The starting design was a 79-residue helical minibinder, modelled against a mostly helical face of the pyridoxal phosphate homeostasis protein from Bacillota. All structures and binding effects described here were inferred by computation, not observed in experiments.

Target sequence: MSIAENIARVRAELADAAREAGRRPEEILLVGASKMNGADACREAIAAGIDALGENRVQEMVKKLSENAYDGAPLHFIGHLQRNKVNKVVGHVSLIQSVGSLELLDEIEKTAARLELRQDILLEVNIGGEAAKSGFAPKDAVAAAEAALSREHVQVRGLMTIPPADADREANMRYFQEVHTLFVDINENLFHNELKYLSMGMSGDYADAVRAGATMVRVGTAIFGARDYTL

Starting design: LGEEIEEAKRQFRALLAKRRAGPISMGERKRLAELYRRIREFARNPDITPQQRRELLALQVEYADALWEAYLRERAANR

The two are predicted to dock like this:
């Protein structure tokens, strides 16, 4: 099936899940996770009306920028971002979803200040507590959201999470619900309910994520097909 | 430098104690966040003593704990 046919199918499933949860389908943003897919695949997704493209790897993003891969849609950074690579990302993306430490938040603030711009971010929550993964524990996400109130060049727009890959459906749903609860509470307490982005749900579970309150999903294989690891 | 650190710690502790005791204004939350940023900056300064560094790191833990306590209190109040 074509990229356009896959996007249409994913949107129909997102819309059904939104309606089941009493939500409007247009609340849900579809981010195409385009890692290991070339510039032409990105252009096909954009022509088919993807809401944004998301990149995981800085070097790949830089190459695809030089190929004008993202013309016509917002670009997000959704992968692990090392502090020494921040200068290659800030100024080129509308959203960094993967801010999982105060050290990274500070580096983004410093770089954005130097460039005289404001960078939108999501705080990444390590909801499973996996020691090998980046992301804030829930307590640390609360502290990070509060700490960000004094930052002039970083703007928190919501939360992001990736639950443990080995979670069954029931456990995965509980993780989504826990992050949604945290999002609602942070939003009410610190942001006057103005945060709009809860980014969770991927190719295997985006419908369940929407049922649990996601406003943004990151879909790769369901749109682009299996990745070619030889790239 | 030492005097700046001690004044920042004093102001931070005072405002954090107020936060633990109950709600504070958005202006006070922003001021507390700014003091927290300064505490973290001082902790990275190469010219401080190890004792100063330990104390500044402990305050960072206190910040996270105080805010988590407030979160839990507010969550319980919403049932």
């Amino acid at each position: 099936m074509s990229i356009a046919e896959n996007i249409a199918r994913v949107r129909a499933e997102l819309a059904d899940a939104a309606r089941e949860a009493g939500r409007r389908p247009e609340e849900i943003l579809l981010v195409g996770a385009s890692k290991m897919n070339g510039a032409d695949a990105c252009r096909e997704a954009i022509a088919a009306g993807i809401d944004a493209l998301g990149e995981n790897r800085v070097q790949e993003m830089v190459k695809k920028l030089s190929e004008n891969a993202y013309d016509g849609a917002p670009l997000h950074f959704i992968g692990h971002l090392q502090r020494n690579k921040v200068n290659k990302v800030v100024g080129h993306v509308s959203l960094i979803q993967s801010v999982g430490s105060l050290e990274l938040l500070d580096e983004i603030e410093k770089t954005a200040a130097r460039l005289e711009l404001r960078q939108d971010i999501l705080l990444e929550v390590n909801i499973g507590g996996e020691a090998a993964k980046s992301g804030f524990a829930p307590k640390d996400a609360v502290a990070a959201a509060e700490a960000a109130l004094s930052r002039e060049h970083v703007q928190v727009r919501g939360l992001m999470t990736i639950p443990p890959a080995d979670a069954d459906r029931e456990a995965n749903m509980r993780y989504f619900q826990e992050v949604h609860t945290l999002f609602v509470d942070i939003n009410e307490n610190l942001f006057h309910n103005e945060l709009k982005y809860l980014s969770m749900g991927m190719s295997g579970d985006y419908a369940d994520a929407v049922r649990a309150g996601a406003t943004m999903v990151r879909v790769g294989t369901a749109i682009f097909g299996a990745r070619d690891y030889t790239l | 430098l030492g005097e700046e650190i001690e004044e920042a710690k004093r102001q931070f502790r005072a405002l954090l104690a107020k936060r633990r005791a109950g709600p504070i204004s958005m202006g006070e939350r922003k001021r507390l966040a700014e003091l927290y940023r300064r505490i973290r900056e001082f902790a990275r300064n190469p010219d401080i003593t190890p004792q100063q560094r330990r104390e500044l790191l402990a305050l960072q833990v206190e910040y996270a704990d105080a805010l988590w306590e407030a979160y839990l209190r507010e969550r319980a109040a919403n049932r």

The binder sat on the target with its second and third helices. Along helix 2, Met26 and Lys30 lay against target Leu149, Ala33 against Ala147, and Tyr36 against Leu102 and Ala147. Binder Arg29 and Arg40 formed salt bridges with target Glu146 and Asp106, respectively, while binder Arg37 sat close to the like charge of target Arg151.

Along helix 3, Tyr63 and Leu67 covered target Ala143, and Asp65 paired with target Lys139. Binder Trp68 rested on target Pro138, Lys139 and Val142, and binder Tyr71 reached Val142, Leu182 and Asp185. Each mutant was compared with the parent sequence, meaning the best design at that point.

The first mutant, p.Arg13Leu in helix 1, ranked better than the starting design. Neither the arginine nor the leucine had a lasting contact with the target, so the interface did not explain the gain. Leucine suits helices and may have helped the binder's own fold. The substitution was carried forward.

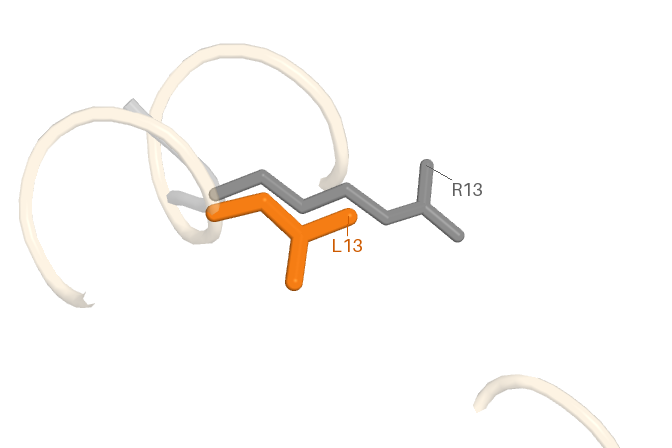
The site of p.Arg13Leu, with the old side chain gray and the new one orange; target residues are blue in close-ups, but none lay near enough to be drawn here. Here and below, any dashes link polar atoms that lie close in one sampled model; a bond that most other predictions lack is treated as absent in the text.

In helix 3, p.Leu67Ala was predicted to weaken binding. Leucine had touched target Ala143 and Glu146, whereas the methyl group of alanine reached only Ala143. Elsewhere, binder Arg29 and Arg40 lost salt bridges to target Glu146 and Glu103, and binder Met26 left Leu149. Binder Arg19 gained a salt bridge to Glu146 and binder Glu74 came against target Asn189, but these apparently did not compensate. The parent sequence was retained.

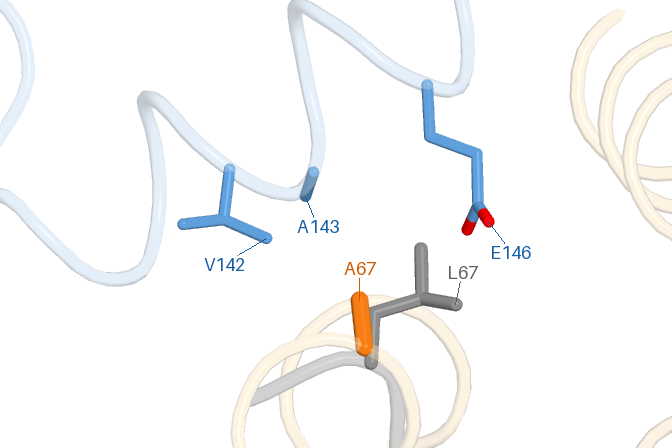
Binder p.Leu67Ala beside target Val142, Ala143 and Glu146.

The helix 2 substitution p.Tyr36Pro ranked far worse. The tyrosine ring had covered target Leu102 and Ala147, and the mutant could not be placed reliably on the target. Proline lacks the backbone amide hydrogen that a helix needs, so it probably disturbed helix 2 as well as removing a broad nonpolar surface. Tyr36 stayed.

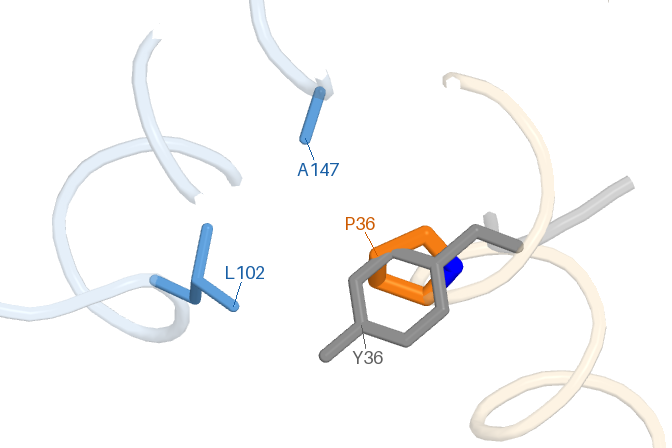
Binder p.Tyr36Pro with target Leu102 and Ala147.

With p.Arg75Leu, near the end of helix 3, predicted affinity was much lower. Arginine had leaned on target Asp185, and no dependable binding pose emerged with leucine. A long, positively charged side chain plausibly suited this acidic neighbour better than a branched hydrocarbon, although no salt bridge had been assigned to the pair. The substitution was dropped.

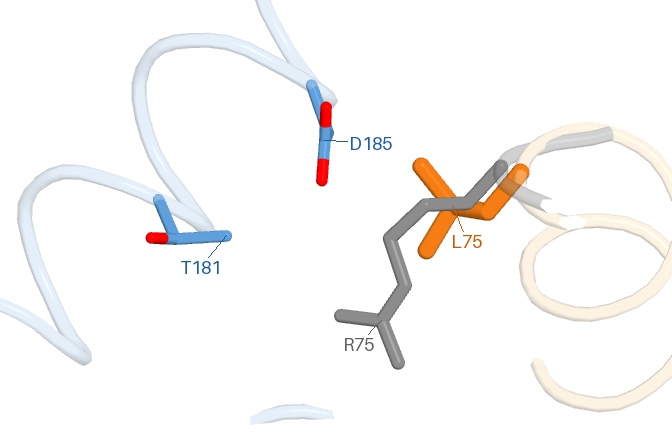
Binder p.Arg75Leu near target Thr181 and Asp185.

A double mutant, p.Arg44Glu in helix 2 with p.Ala66Asn in helix 3, was superior by the score. Neither position held a steady contact with the target before or after, but the interface shifted around target Glu146. That glutamate gained a salt bridge from binder Arg19, packing from Arg29 and a hydrogen bond from Tyr63. Meanwhile, binder Met26 lost its contact with Leu149, Arg29 its hydrogen bond to the target's Asn189 backbone, and Arg40 its salt bridge to Glu103.

Closer engagement of Glu146 may have outweighed those losses. Any such effect was indirect, and neither substitution could be credited alone. Both joined Leu13 in the parent sequence.

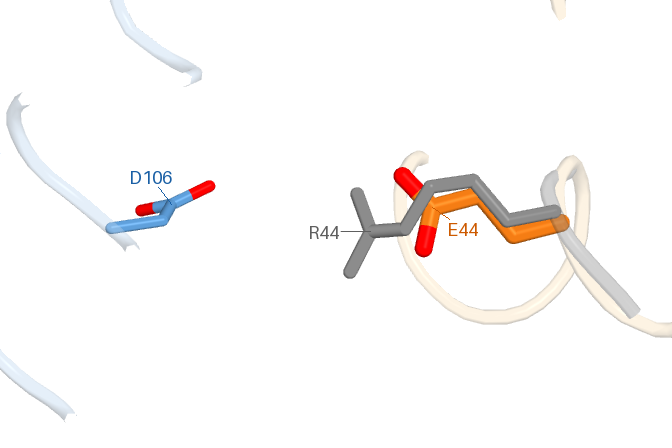
Binder p.Arg44Glu with target Asp106.

The mutant p.Tyr71Lys, in helix 3, was predicted to be very harmful to binding. In the parent sequence, tyrosine both lay against target Asp185 and hydrogen-bonded to it; with lysine, the binder's position became uncertain. Lysine can pair with aspartate, but a flexible charged chain was apparently no replacement for a rigid ring bearing a hydroxyl. The tyrosine was kept.

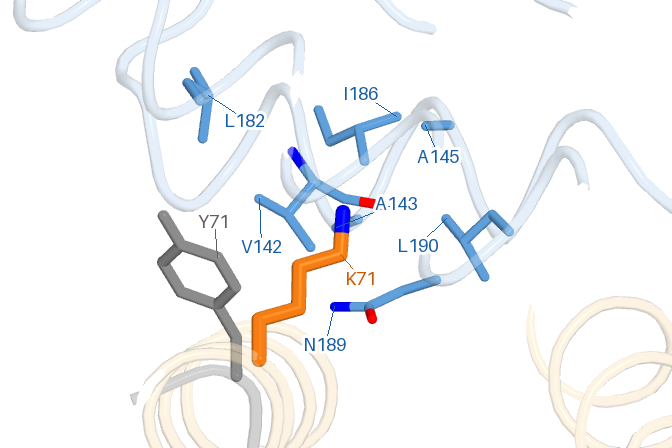
Binder p.Tyr71Lys laid onto the parent's pose, among target residues including Val142, Leu182, Ile186 and Asn189.

Together, p.Gln52Glu and p.Tyr63Phe, both in helix 3, were far inferior by the score. Gln52 had made no persistent target contact, while Tyr63 had rested on target Ala143 and hydrogen-bonded to Glu146. The mutant gave no trustworthy model of the complex. Loss of the tyrosine hydroxyl was a reasonable suspect, but the added negative charge at position 52 could also have mattered. Neither substitution was kept.

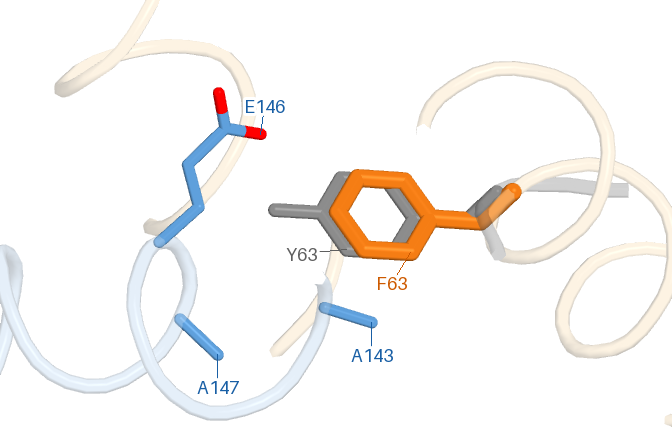
Binder p.Tyr63Phe laid onto the parent's pose, with target Ala143, Glu146 and Ala147.

Another helix 3 pair, p.Ala64Arg with p.Trp68Asp, ranked far below the parent sequence. Ala64 had only grazed target Lys139, Asp140 and Ala143, whereas Trp68 had spread across Pro138, Lys139 and Val142. No reliable pose was found for the mutant. Arginine may have crowded a site that fitted alanine, and aspartate offered little to replace the indole's nonpolar surface. The two effects could not be separated, and the pair was set aside.

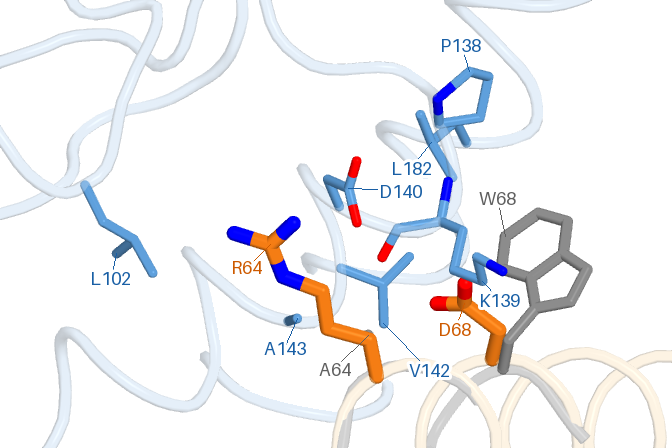
Binder p.Ala64Arg and p.Trp68Asp laid onto the parent's pose, with target residues including Pro138, Lys139, Asp140, Val142 and Ala143.

Combining p.Tyr36Phe in helix 2 with p.Arg75Tyr in helix 3 was predicted to weaken binding greatly. Phe36 preserved the contacts with target Leu102 and Ala147. Tyr75 settled against target Asp185, where the arginine of this parent had only brushed Thr181 and Asp185, and binder Arg29 regained its hydrogen bond to the Asn189 backbone. These contacts did not explain so large a fall. The missing hydroxyl at 36, or the lost charge or added ring at 75, might have contributed. The parent sequence stood.

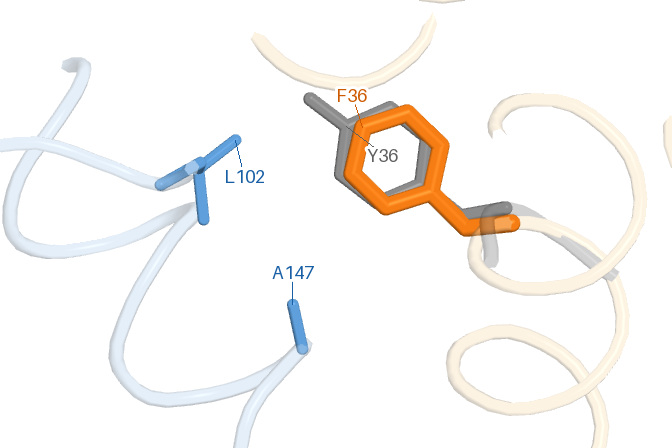
Binder p.Tyr36Phe beside target Leu102 and Ala147.

For p.Glu74Leu in helix 3, predicted affinity was far lower. Glutamate had hydrogen-bonded to target Asn189, and leucine could only press against it. Binder Arg29 also changed partners, gaining a hydrogen bond to the Asn189 backbone and losing its salt bridge to Glu146. Covering a polar amide with hydrocarbon was probably unfavorable, and the shift at Arg29 may have added to the cost. Glu74 remained.

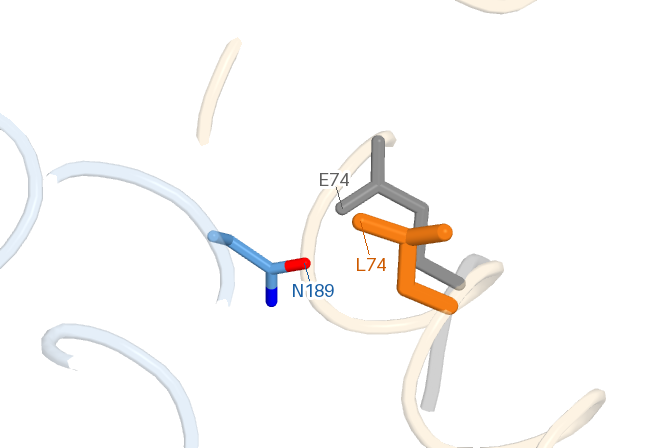
Binder p.Glu74Leu next to target Asn189.

The single substitution p.Trp68Glu ranked much worse. Tryptophan had lain over target Pro138, Lys139 and Val142, and with glutamate the binder had no well-defined placement. An acid might seem a natural partner for Lys139, but lysine also has a long hydrocarbon stem. Together with the proline and valine, that stem probably formed a patch better served by a large ring than by an opposite charge. The parent sequence was unchanged.

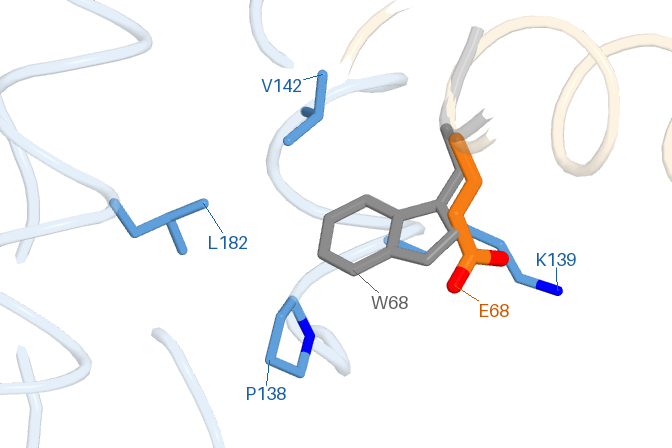
Binder p.Trp68Glu laid onto the parent's pose, with target Pro138, Lys139, Val142 and Leu182.

The substitution p.Leu67Ala then recurred, now in a parent carrying Glu44 and Asn66, and was predicted to strengthen binding. Leucine had contacted target Val142, Ala143 and Glu146, and alanine again kept only Ala143. This time, however, binder Tyr71, one helical turn away, gained packing against target Val142 and Leu182, and no contacts were lost elsewhere.

The smaller side chain may have let the tyrosine settle closer in this background. Since the same substitution had ranked worse before positions 44 and 66 changed, its value appeared to depend on the surrounding sequence. Ala67 was carried forward.

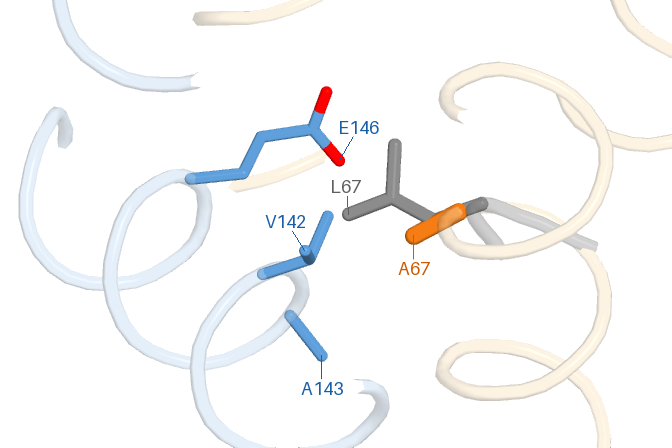
Binder p.Leu67Ala with target Val142, Ala143 and Glu146.

The mutant bearing p.Arg19Gln in helix 1 and p.Tyr63Trp in helix 3 was greatly inferior by the score. Arg19 had formed a salt bridge with target Glu146, while glutamine made no stable target contact. At position 63, tyrosine had touched Ala143 and hydrogen-bonded to Glu146; tryptophan instead bonded to the Ala143 backbone and lay against Glu146 and Ala147. Both substitutions thus took a polar partner from the same carboxylate, a plausible cause that could not be assigned to either alone. Both were dropped.

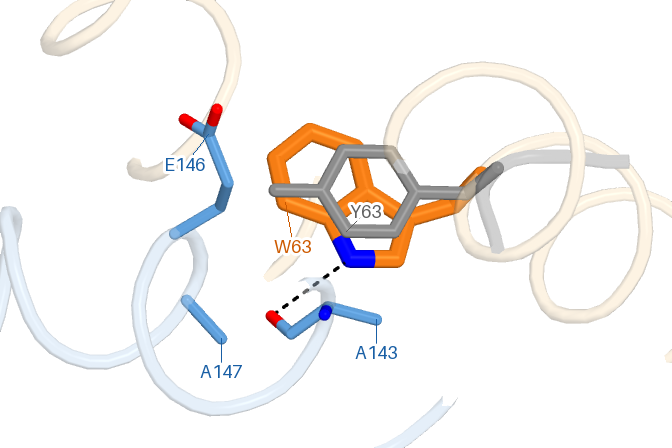
Binder p.Tyr63Trp with target Ala143, Glu146 and Ala147.

In helix 3, p.Glu74Asn ranked worse than the parent sequence. Like glutamate, asparagine both touched target Asn189 and hydrogen-bonded to it, so the contacts left the decline unexplained. Glutamate's charge or longer reach may have mattered, which would also fit the earlier result with leucine. Glutamate was retained.

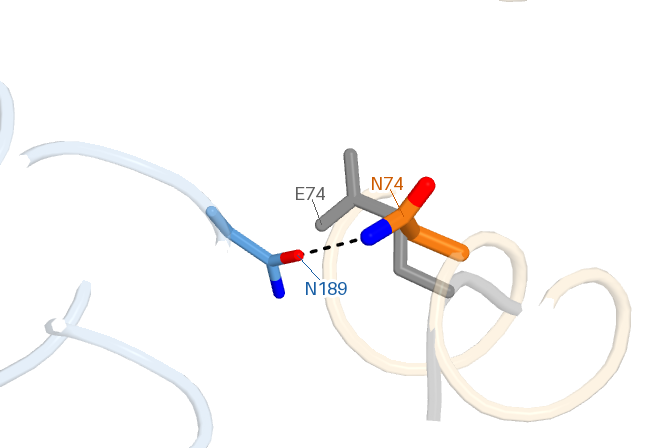
Binder p.Glu74Asn beside target Asn189.

The substitution p.Trp68Phe was predicted to be harmful to binding. Phenylalanine kept the contact with target Lys139 but no longer reached Pro138 or Val142. The penalty was milder than with glutamate, though the parents differed. This suggested that an aromatic ring did part of the job and that the larger indole was needed to span the patch. Trp68 stayed.

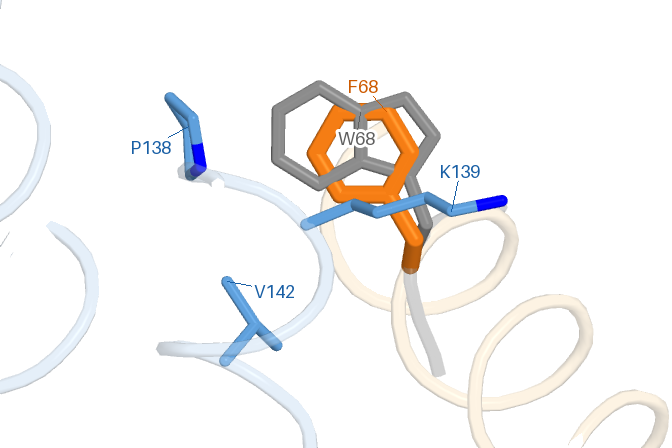
Binder p.Trp68Phe with target Pro138, Lys139 and Val142.

The best design overall carried p.Arg13Leu, p.Arg44Glu, p.Ala66Asn and p.Leu67Ala. It ranked far better than the starting design, and its interface was predicted with confidence. Of the changed residues, only Ala67 steadily touched the target.

Final design: LGEEIEEAKRQFLALLAKRRAGPISMGERKRLAELYRRIREFAENPDITPQQRRELLALQVEYADNAWEAYLRERAANR

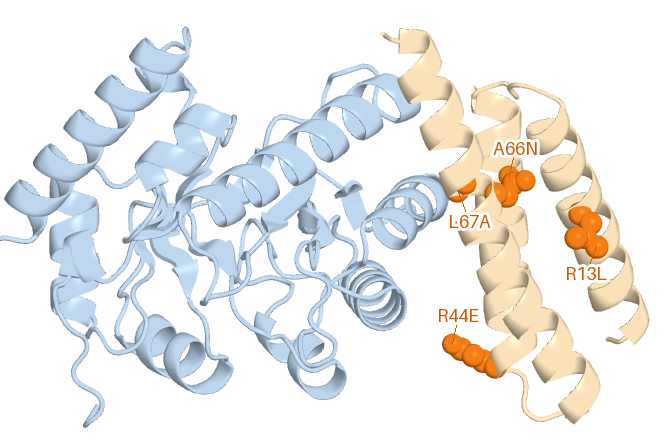
The whole final complex, with the target pale blue, the binder pale orange and the side chains that differ from the start as orange spheres.

For this target, the predictions favored aromatic side chains presented on intact helices. Binder position 68 was best served by tryptophan across target Pro138, Lys139 and Val142. Position 71 suited a tyrosine that covered Val142 and Leu182 while hydrogen-bonding to Asp185, and position 36 a tyrosine over Leu102 and Ala147. A small residue at 67 was favored only once Glu44 and Asn66 were present.

Around these rings, the predictions favored matched polar partners: binder Arg19 and Tyr63 for target Glu146, Glu74 for Asn189, and Arg75 beside Asp185. The evidence for positions 19 and 63 came only from double mutants, and the salt bridges from binder Arg40 to Asp106 and Asp65 to Lys139 were never tested by substitution. The predictions disfavored proline at 36, an acid or a smaller ring at 68, lysine at 71, leucine or asparagine at 74, and leucine at 75.